# Substitutions in a minibinder against a bacterial thioesterase

The binder covered a largely hydrophobic surface on a bacterial thioesterase: the exposed face of a helix near the N-terminus, plus a second helix and the arginine-bearing loop after it. The 71-residue minibinder laid two helices across this patch.

Target sequence: MNLFIRLIAILIGSFFRPPLKPLDASVLTLRVWPTDLDINAHMNNGRFLTVMDLGRLDLIARTPLGRTVVRFRWQPIVASALIRYFRPLNPFQKYRLKSRVVGWDEKWFFVEQRFERGGELIAIGLVKGLFRGRNGNVPIADVLKAVGVTHPSPDLPPAVQRWREAEGSLEKTRRGESS

Starting binder: MSKEEMIKRMQEAAPFLSELAENVMEDADEAAKSDDDDDDDEKRKKYLTLAGLLTIATAIIKIAAKILENQ

Here is the predicted structure of the unmutated complex.
């Protein structure tokens, strides 16, 4: 199934669901469809990353940021993603995708995304991203202003902070530096 | 949700989706002007598909809101 249909359904649905505060979790109830499956008849590992886009869309659409993103043509950019798989998802199973902003630094937003079913943790993802507008990357301060946030970033969870540090080591490798 | 609140939500959604569809259509036009990149042709097709679906969704929501207003 084309993911655009699911994306549009989530986007439309967001207008009929309660608004989110900036640090509230988005919770989507989703189902494994045949088009999500790999050869082993489980949800494809790459499809988890694709489905995570839907959760971040819900976060954007249900806050004042949604109007700003469309009005100023801000594009959400994922610079890096991490996912840890614990259990498979089988055909037609329902699951919940819980998405929340866990903090930001001077450039990046960090989003934690949890796949859950029946009280079990299926997978955890972390996403590092920003918005890009017509004149380049949108400063964190402008995004915070658009969503109405005046407080500093929460302390990043320890796992997110360690992941952020590992990303710095990868950046050194890209520039030709020894880690 | 009341009928009046549902109509309000549809009236908020329709212009948002319409503006998004226009933005995506402009992205498709920009991809078409870049003739030298194979990825741009596939990107153009994806943008056109998304813009078409958004346009259809917008039309459906506008019709639904008008039907509810007339009841």
């Amino acid at each position: 199934m084309n993911l655009f249909i699911r994306l549009i359904a989530i986007l439309i649905g967001s207008f009929f669901r309660p608004p989110l505060k900036p640090l509230d979790a988005s919770v989507l109830t989703l189902r494994v469809w045949p088009t999500d499956l790999d050869i082993n008849a489980h949800m494809n590992n790459g499809r988890f990353l694709t489905v995570m886009d839907l959760g971040r869309l819900d976060l954007i659409a249900r806050t004042p940021l949604g109007r700003t993103v469309v009005r100023f043509r801000w594009q959400p950019i994922v610079a890096s993603a991490l996912i840890r798989y614990f259990r498979p998802l089988n055909p037609f199973q329902k699951y919940r995708l819980k998405s929340r902003v866990v903090g930001w630094d001077e450039k990046w937003f960090f989003v934690e995304q949890r796949f859950e079913r029946g009280g079990e943790l299926i997978a955890i993802g972390l996403v590092k991203g920003l918005f890009r507008g017509r004149n380049g990357n949108v400063p964190i301060a402008d995004v915070l202003k658009a969503v109405g946030v005046t407080h500093p970033s929460p302390d990043l969870p320890p796992a997110v902070q360690r992941w952020r540090e590992a990303e710095g080591s990868l950046e050194k490798t890209r520039r030709g530096e020894s880690s | 949700m009341s009928k009046e609140e549902m109509i309000k939500r549809m009236q908020e959604a329709a212009p948002f989706l319409s503006e998004l569809a226009e933005n995506v259509m402009e992205d498709a036009d920009e991809a078409a002007k870049s003739d030298d990149d194979d990825d741009d042709d596939e990107k153009r097709k994806k943008y056109l598909t998304l813009a078409g679906l958004l346009t259809i969704a917008t039309a459906i929501i506008k019709i639904a809101a008008k039907i509810l207003e007339n009841q």

The structures and binding effects here, however believable, were computed and never measured. Each mutant was built on and compared with the incumbent, the best design up to that point. All substitutions were in the binder.

## 1. Positions 13 and 16

Isoleucine went in place of both Ala13, which touched target Phe15, and Phe16, which lay against target Leu11, Phe15, Gly66 and Val70. The mutant was predicted to bind far more weakly. Ile13 added target Ile12, but Ile16 reached only target Phe15 and Arg67. A branched side chain may have bridged the target's helices less well than a flat ring, though crowding at 13 was also possible.

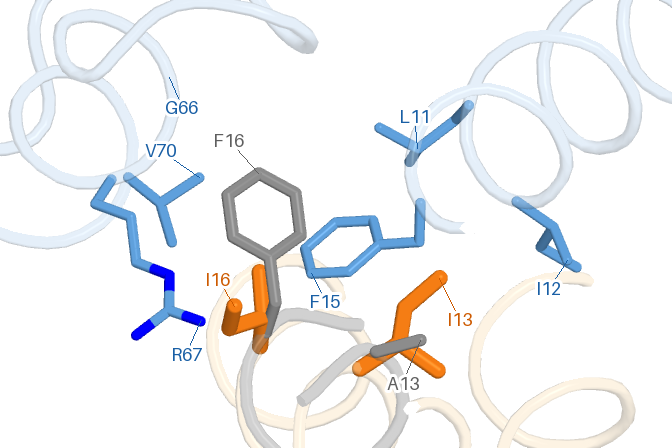
Isoleucines in place of Ala13 and Phe16 near target Leu11, Phe15 and Val70, with old side chains gray, new ones orange and target residues blue. The close-ups each come from a single predicted structure, whose polar contacts are dashed; some don't hold up in repeat predictions, and the text doesn't count them.

## 2. Positions 9, 16 and 19

This mutant had glutamate in place of Arg9, tyrosine in place of Phe16 and lysine in place of Glu19. Arg9 had touched target Phe16, Glu19 target Val70, and the binder's Phe16 both target helices. Predicted binding was much weaker, and no reliable pose emerged. Either charge reversal, or a hydroxyl in hydrophobic surroundings, could have been responsible.

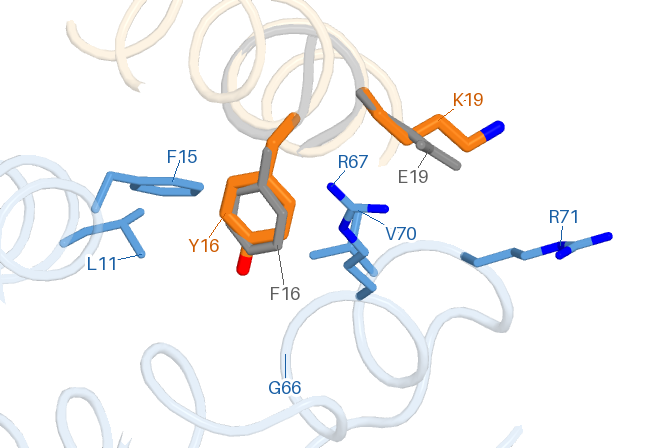
Tyr16 and Lys19, overlaid on the incumbent's pose, near target Phe15 and Val70.

## 3. Positions 22 and 50

Glycine went in place of Glu22, which had no lasting target contact, and phenylalanine in place of Leu50, which touched target Phe4 and Ile8. The pair was predicted to bind more tightly and became the incumbent. Phe50 kept both partners, plausibly covering them more fully with its ring. Elsewhere, binder Leu20 gained target Val70, while binder Phe16 lost target Leu11.

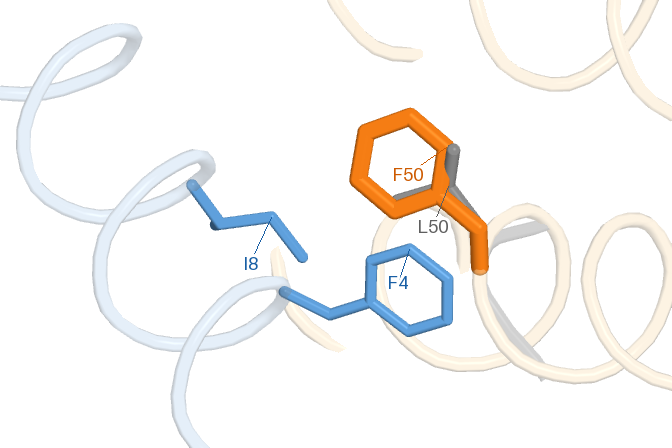
Phenylalanine in place of Leu50 beside target Phe4 and Ile8.

## 4. Positions 49 and 61

Next came glutamate in place of Thr49, which rested on target Phe4, and leucine in place of Ile61, which rested on target Ile12. Predicted binding tightened, and both were carried forward. Each position kept its partner, and Glu49 added a hydrogen bond to target Asn2. The longer polar side chain may have suited this edge of the patch, though its effect was not isolated.

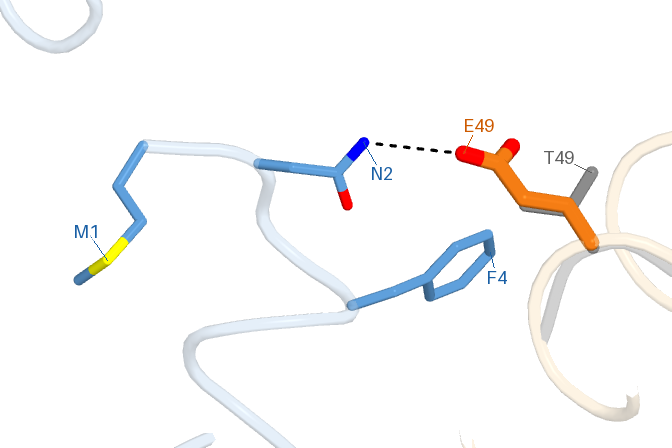
Glutamate in place of Thr49 near target Met1, Asn2 and Phe4.

## 5. Positions 9, 16 and 54

Tryptophan went in place of both Arg9 and Phe16, and glycine in place of Leu54. Arg9 had touched target Phe15 and Phe16; binder Phe16, target Phe15, Gly66 and Val70; and Leu54, target Ile8. This mutant was predicted to bind far more weakly and could not be placed with confidence. The indoles may have been too bulky, while glycine removed a hydrophobic side chain and could have loosened its helix.

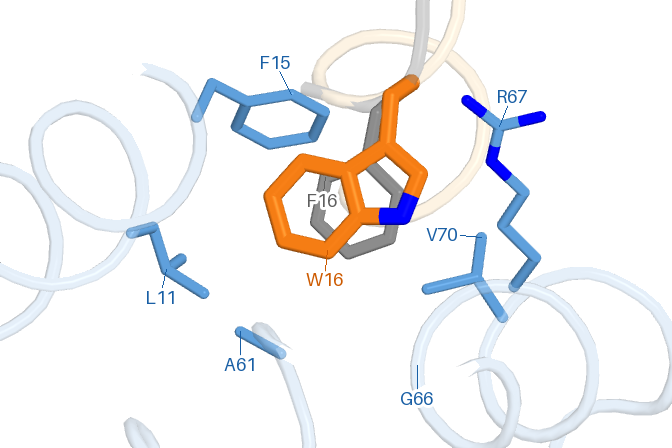
Trp16, overlaid on the incumbent's pose, near target Leu11, Phe15 and Val70.

## 6. Positions 6 and 23

The substitutions were phenylalanine in place of Met6, which grazed target Phe16, and serine in place of Asn23, which hydrogen-bonded to target Arg73 and the backbone of target Val70. Much weaker binding was predicted. Phe6 settled against target Phe16, but Ser23 lost both bonds, probably because it was too short to make them.

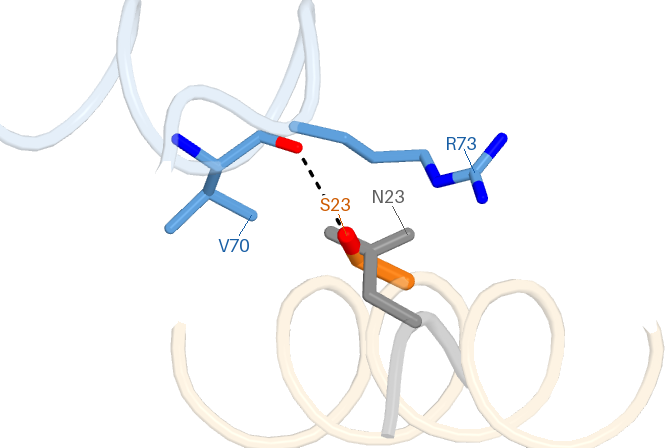
Serine in place of Asn23 near target Val70 and Arg73.

## 7. Positions 23 and 26

Serine in place of Asn23, the partner of target Val70 and Arg73, was now paired with phenylalanine in place of Glu26, which formed a salt bridge with that arginine. The mutant was predicted to bind far more weakly. Phe26 lay against target Arg73, but Ser23 only brushed it. The lost hydrogen bonds were the likely common thread with the previous mutant.

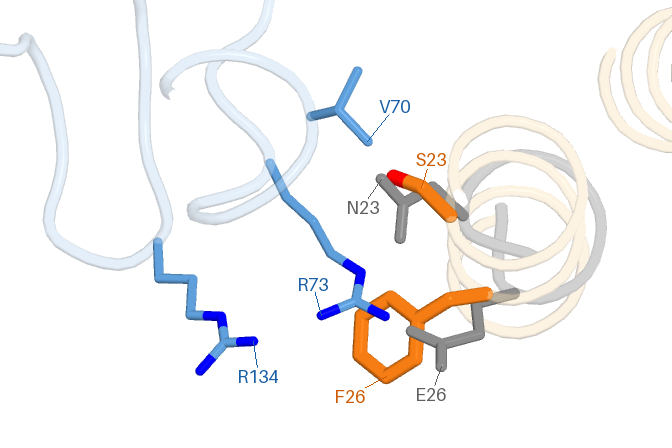
Ser23 and Phe26 near target Val70, Arg73 and Arg134.

## 8. Positions 8, 10 and 23

Arginine went in place of Lys8, which lacked a steady contact, and leucine in place of both Met10, on target Phe16, and Asn23, bonded to target Val70 and Arg73. Predicted binding fell sharply. Leu10 kept its contact and Leu23 still touched target Arg73, but the hydrogen bonds at 23 vanished. Leucine resembles asparagine in size, so the polar amide was probably what it lacked.

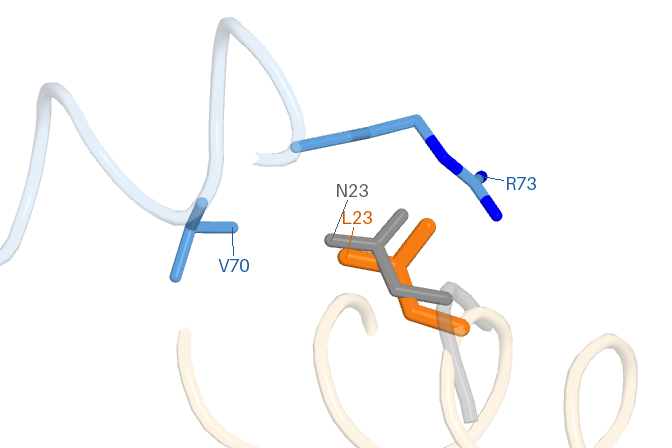
Leucine in place of Asn23 near target Val70 and Arg73.

## 9. Positions 15, 26 and 27

This mutant carried aspartate in place of Pro15, phenylalanine in place of Glu26 and tryptophan in place of Asp27. The proline had no steady contact, while both acids formed salt bridges with target Arg73. It was predicted to bind more tightly and became the incumbent.

Both rings packed against target Arg73, and Trp27 also reached target Gln75. Binder Tyr47 gained a hydrogen bond to that glutamine, and Asn23 now bonded to the arginine through its side chain instead of its backbone. Aromatic faces suit arginine's flat, charged end, which may have outweighed the lost salt bridges. Removing a proline could also have steadied the helix.

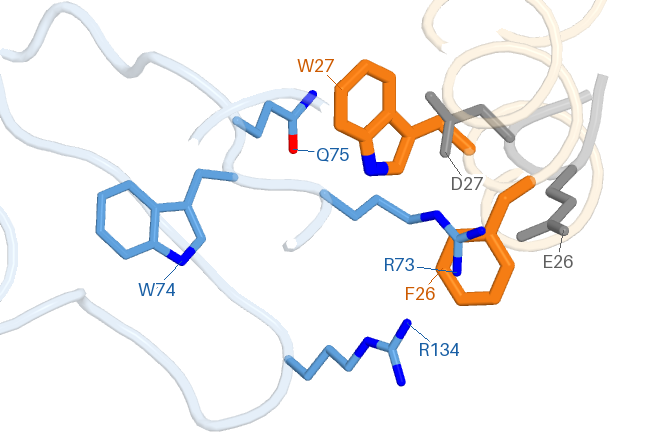
Phe26 and Trp27 near target Arg73, Trp74 and Gln75.

## 10. Positions 27 and 50

Histidine went in place of Trp27, which covered target Arg73 and Gln75, and valine in place of Phe50, which covered target Phe4 and Ile8. The prediction was for far weaker binding. His27 only skimmed target Gln75, Val50 lost target Ile8, and binder Glu49 lost both its partners. The smaller side chains apparently left both areas underpacked.

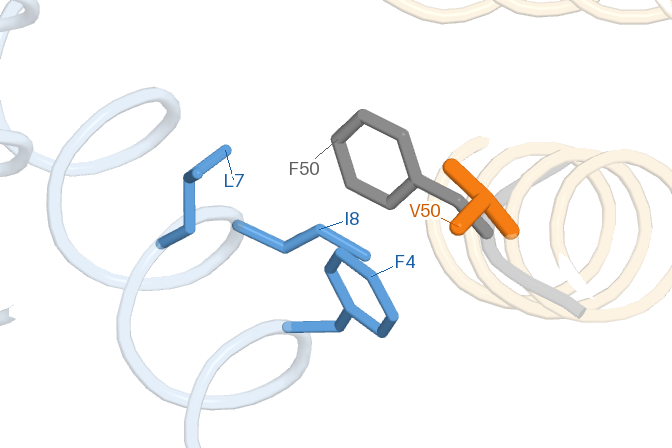
Valine in place of Phe50 near target Phe4, Leu7 and Ile8.

## 11. Positions 9 and 12

Here glutamate stood in place of Arg9, which touched target Phe16, and isoleucine in place of Glu12, which touched target Phe15. The mutant was predicted to bind more weakly. Both contacts survived, so they offered no explanation.

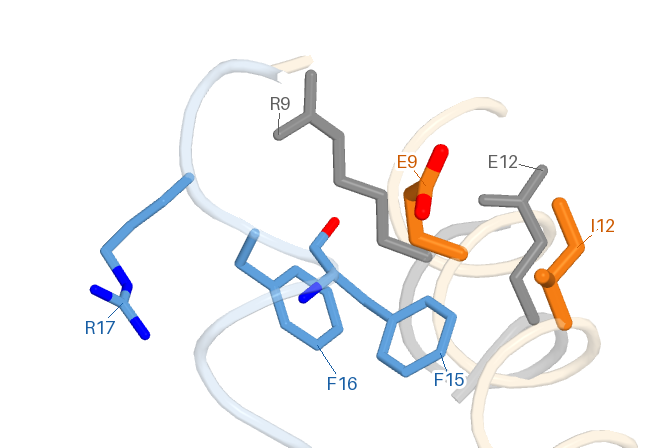
Glu9 and Ile12 of the binder near target Phe15, Phe16 and Arg17.

## 12. Positions 6, 18 and 36

Phenylalanine in place of Met6 came with alanine in place of Ser18 and histidine in place of Asp36. Only Met6 had reached the target, grazing its Phe16. Predicted binding was about the same, and the incumbent stayed. Phe6 made fuller contact without evident benefit or harm, pointing to Ser23 as the trouble in mutant 6.

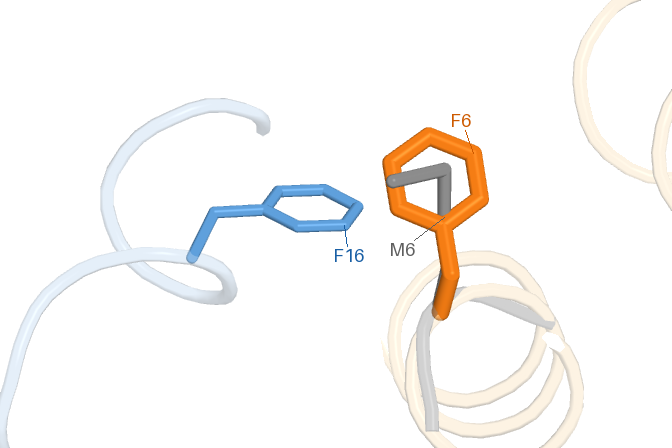
Phenylalanine in place of Met6 beside target Phe16.

## 13. Positions 9, 23 and 26

Glutamate went in place of Arg9, on target Phe16, and histidine in place of both Asn23, bonded to target Val70 and Arg73, and Phe26, resting on that arginine. The mutant was predicted to bind much more weakly, with no dependable pose. Histidine may have been unable to reproduce asparagine's bonding geometry, but the three effects could not be separated.

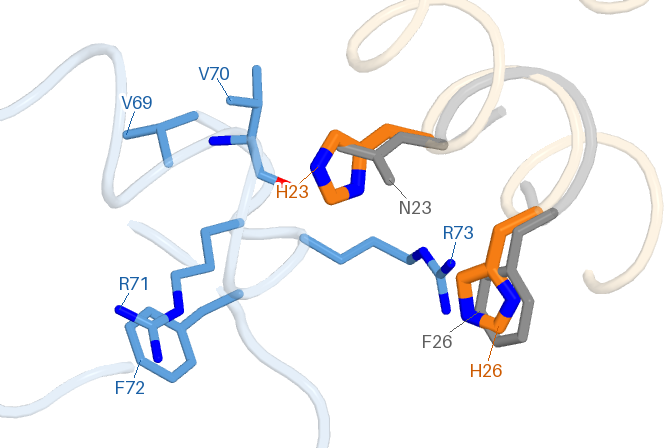
His23 and His26, overlaid on the incumbent's pose, near target Val70 and Arg73.

## 14. Positions 6 and 12

Phenylalanine in place of Met6, which brushed target Phe16, was combined with alanine in place of Glu12, which touched target Phe15. Predicted binding hardly changed, and neither was kept. Both new residues packed on those partners. Binder Glu49 lost its bond to target Asn2, suggesting that bond was dispensable.

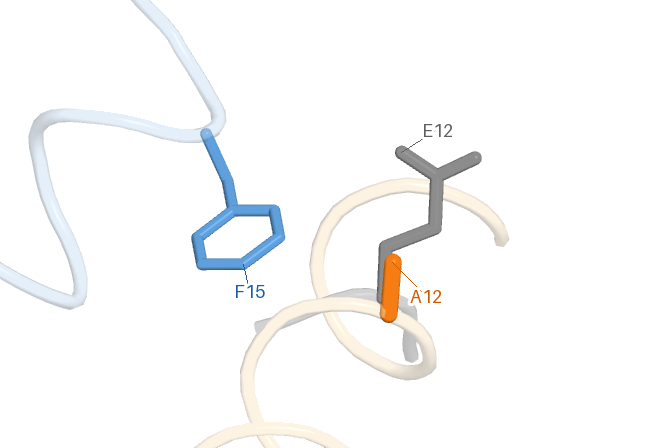
Alanine in place of Glu12 beside target Phe15.

## 15. Positions 10 and 12

Leucine went in place of Met10, on target Phe16, and alanine in place of Glu12, on target Phe15. This mutant was predicted to bind about as tightly as the incumbent, which stayed. Both contacts persisted, and binder Trp27 picked up target Trp74. Leucine seemed an adequate hydrophobic stand-in for methionine.

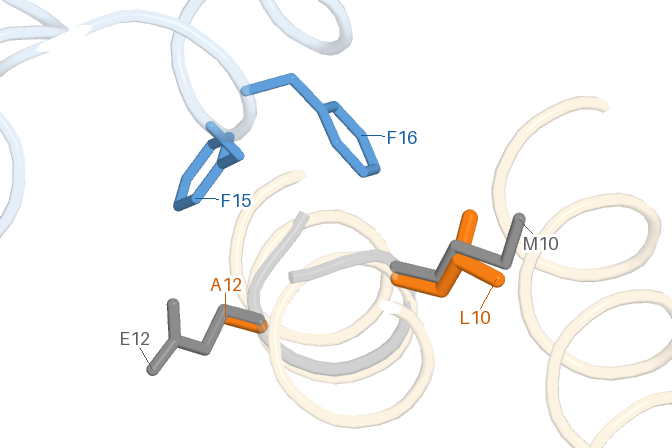
Leu10 and Ala12 near target Phe15 and Phe16.

## 16. Positions 12 and 46

Alanine in place of Glu12, which touched target Phe15, accompanied serine in place of Lys46, which touched target Phe4. No real change in binding was predicted, so the incumbent remained. Ala12 held its contact while Ser46 nearly lost its own, implying that neither long side chain contributed much.

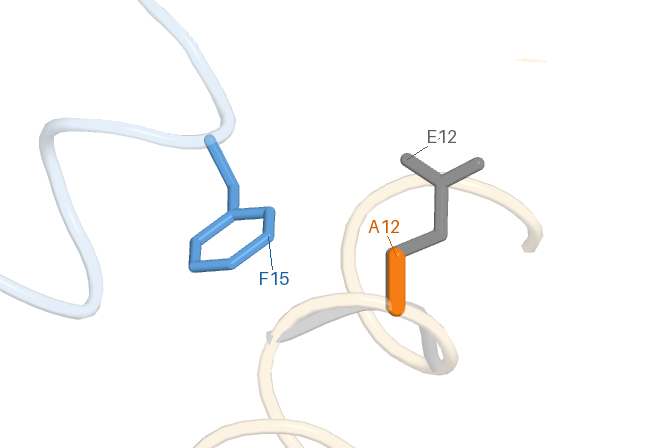
Alanine in place of Glu12 next to target Phe15.

## 17. Positions 23 and 49

Glutamine went in place of Asn23, bonded to target Val70 and Arg73, and histidine in place of Glu49, which bonded to target Asn2 and touched target Phe4. The mutant was predicted to bind far more weakly. His49 lay on target Met1 and Phe4, and Gln23 touched target Arg73, but neither made hydrogen bonds. Binder Trp27 also lost target Arg73, and Tyr47 its bond to target Gln75. One extra methylene probably put the amide out of position.

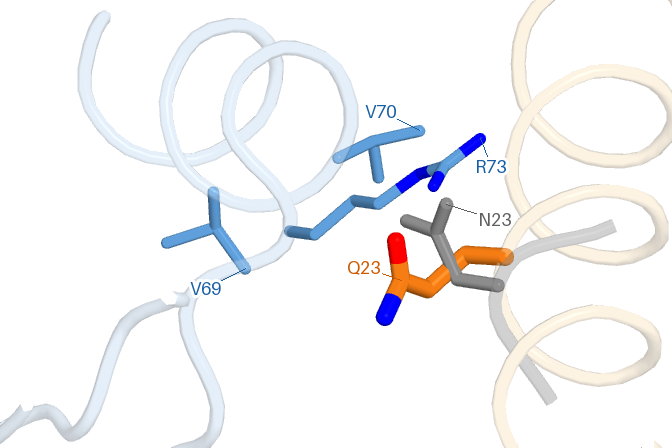
Glutamine in place of Asn23 near target Val69, Val70 and Arg73.

## What the predictions favored

Mutant 9 was the overall best, predicted to bind far more tightly than the starting design, with a confidently modelled interface. It carried Asp15, Gly22, Phe26, Trp27, Glu49, Phe50 and Leu61.

Final binder: MSKEEMIKRMQEAADFLSELAGNVMFWADEAAKSDDDDDDDEKRKKYLEFAGLLTIATAILKIAAKILENQ

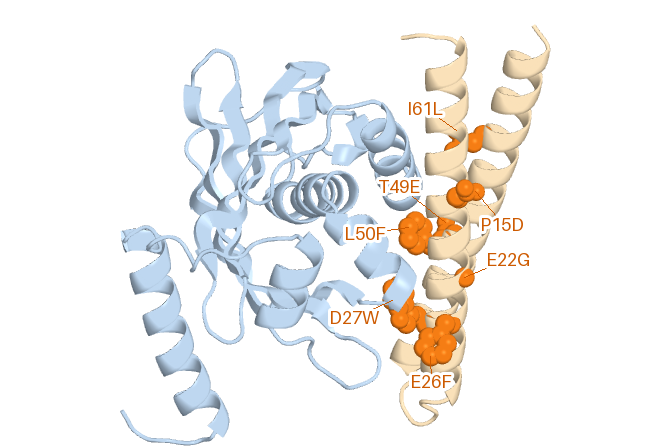
The final complex, with the target pale blue, the binder pale orange and side chains differing from the start as orange spheres.

Substitutions always came in groups, so single-position preferences remained inferences. The predictions favored asparagine at binder position 23, hydrogen-bonding to target Arg73 and the backbone of target Val70. Every mutant with a shorter, longer, nonpolar or ring-shaped residue there fared much worse. Beside it, they favored phenylalanine at 26 and tryptophan at 27 over acids for covering target Arg73.

On the hydrophobic face, they favored phenylalanine at 16 between the target's helices, phenylalanine at 50 over target Phe4 and Ile8, and leucines at 54 and 61 against target Ile8 and Ile12. Glutamate suited the rim at 49, while positions 6, 10, 12 and 46 tolerated some change. The moves to avoid were replacing binder Asn23 or Phe16, shrinking Trp27 and Phe50 together and, less certainly, giving up Arg9.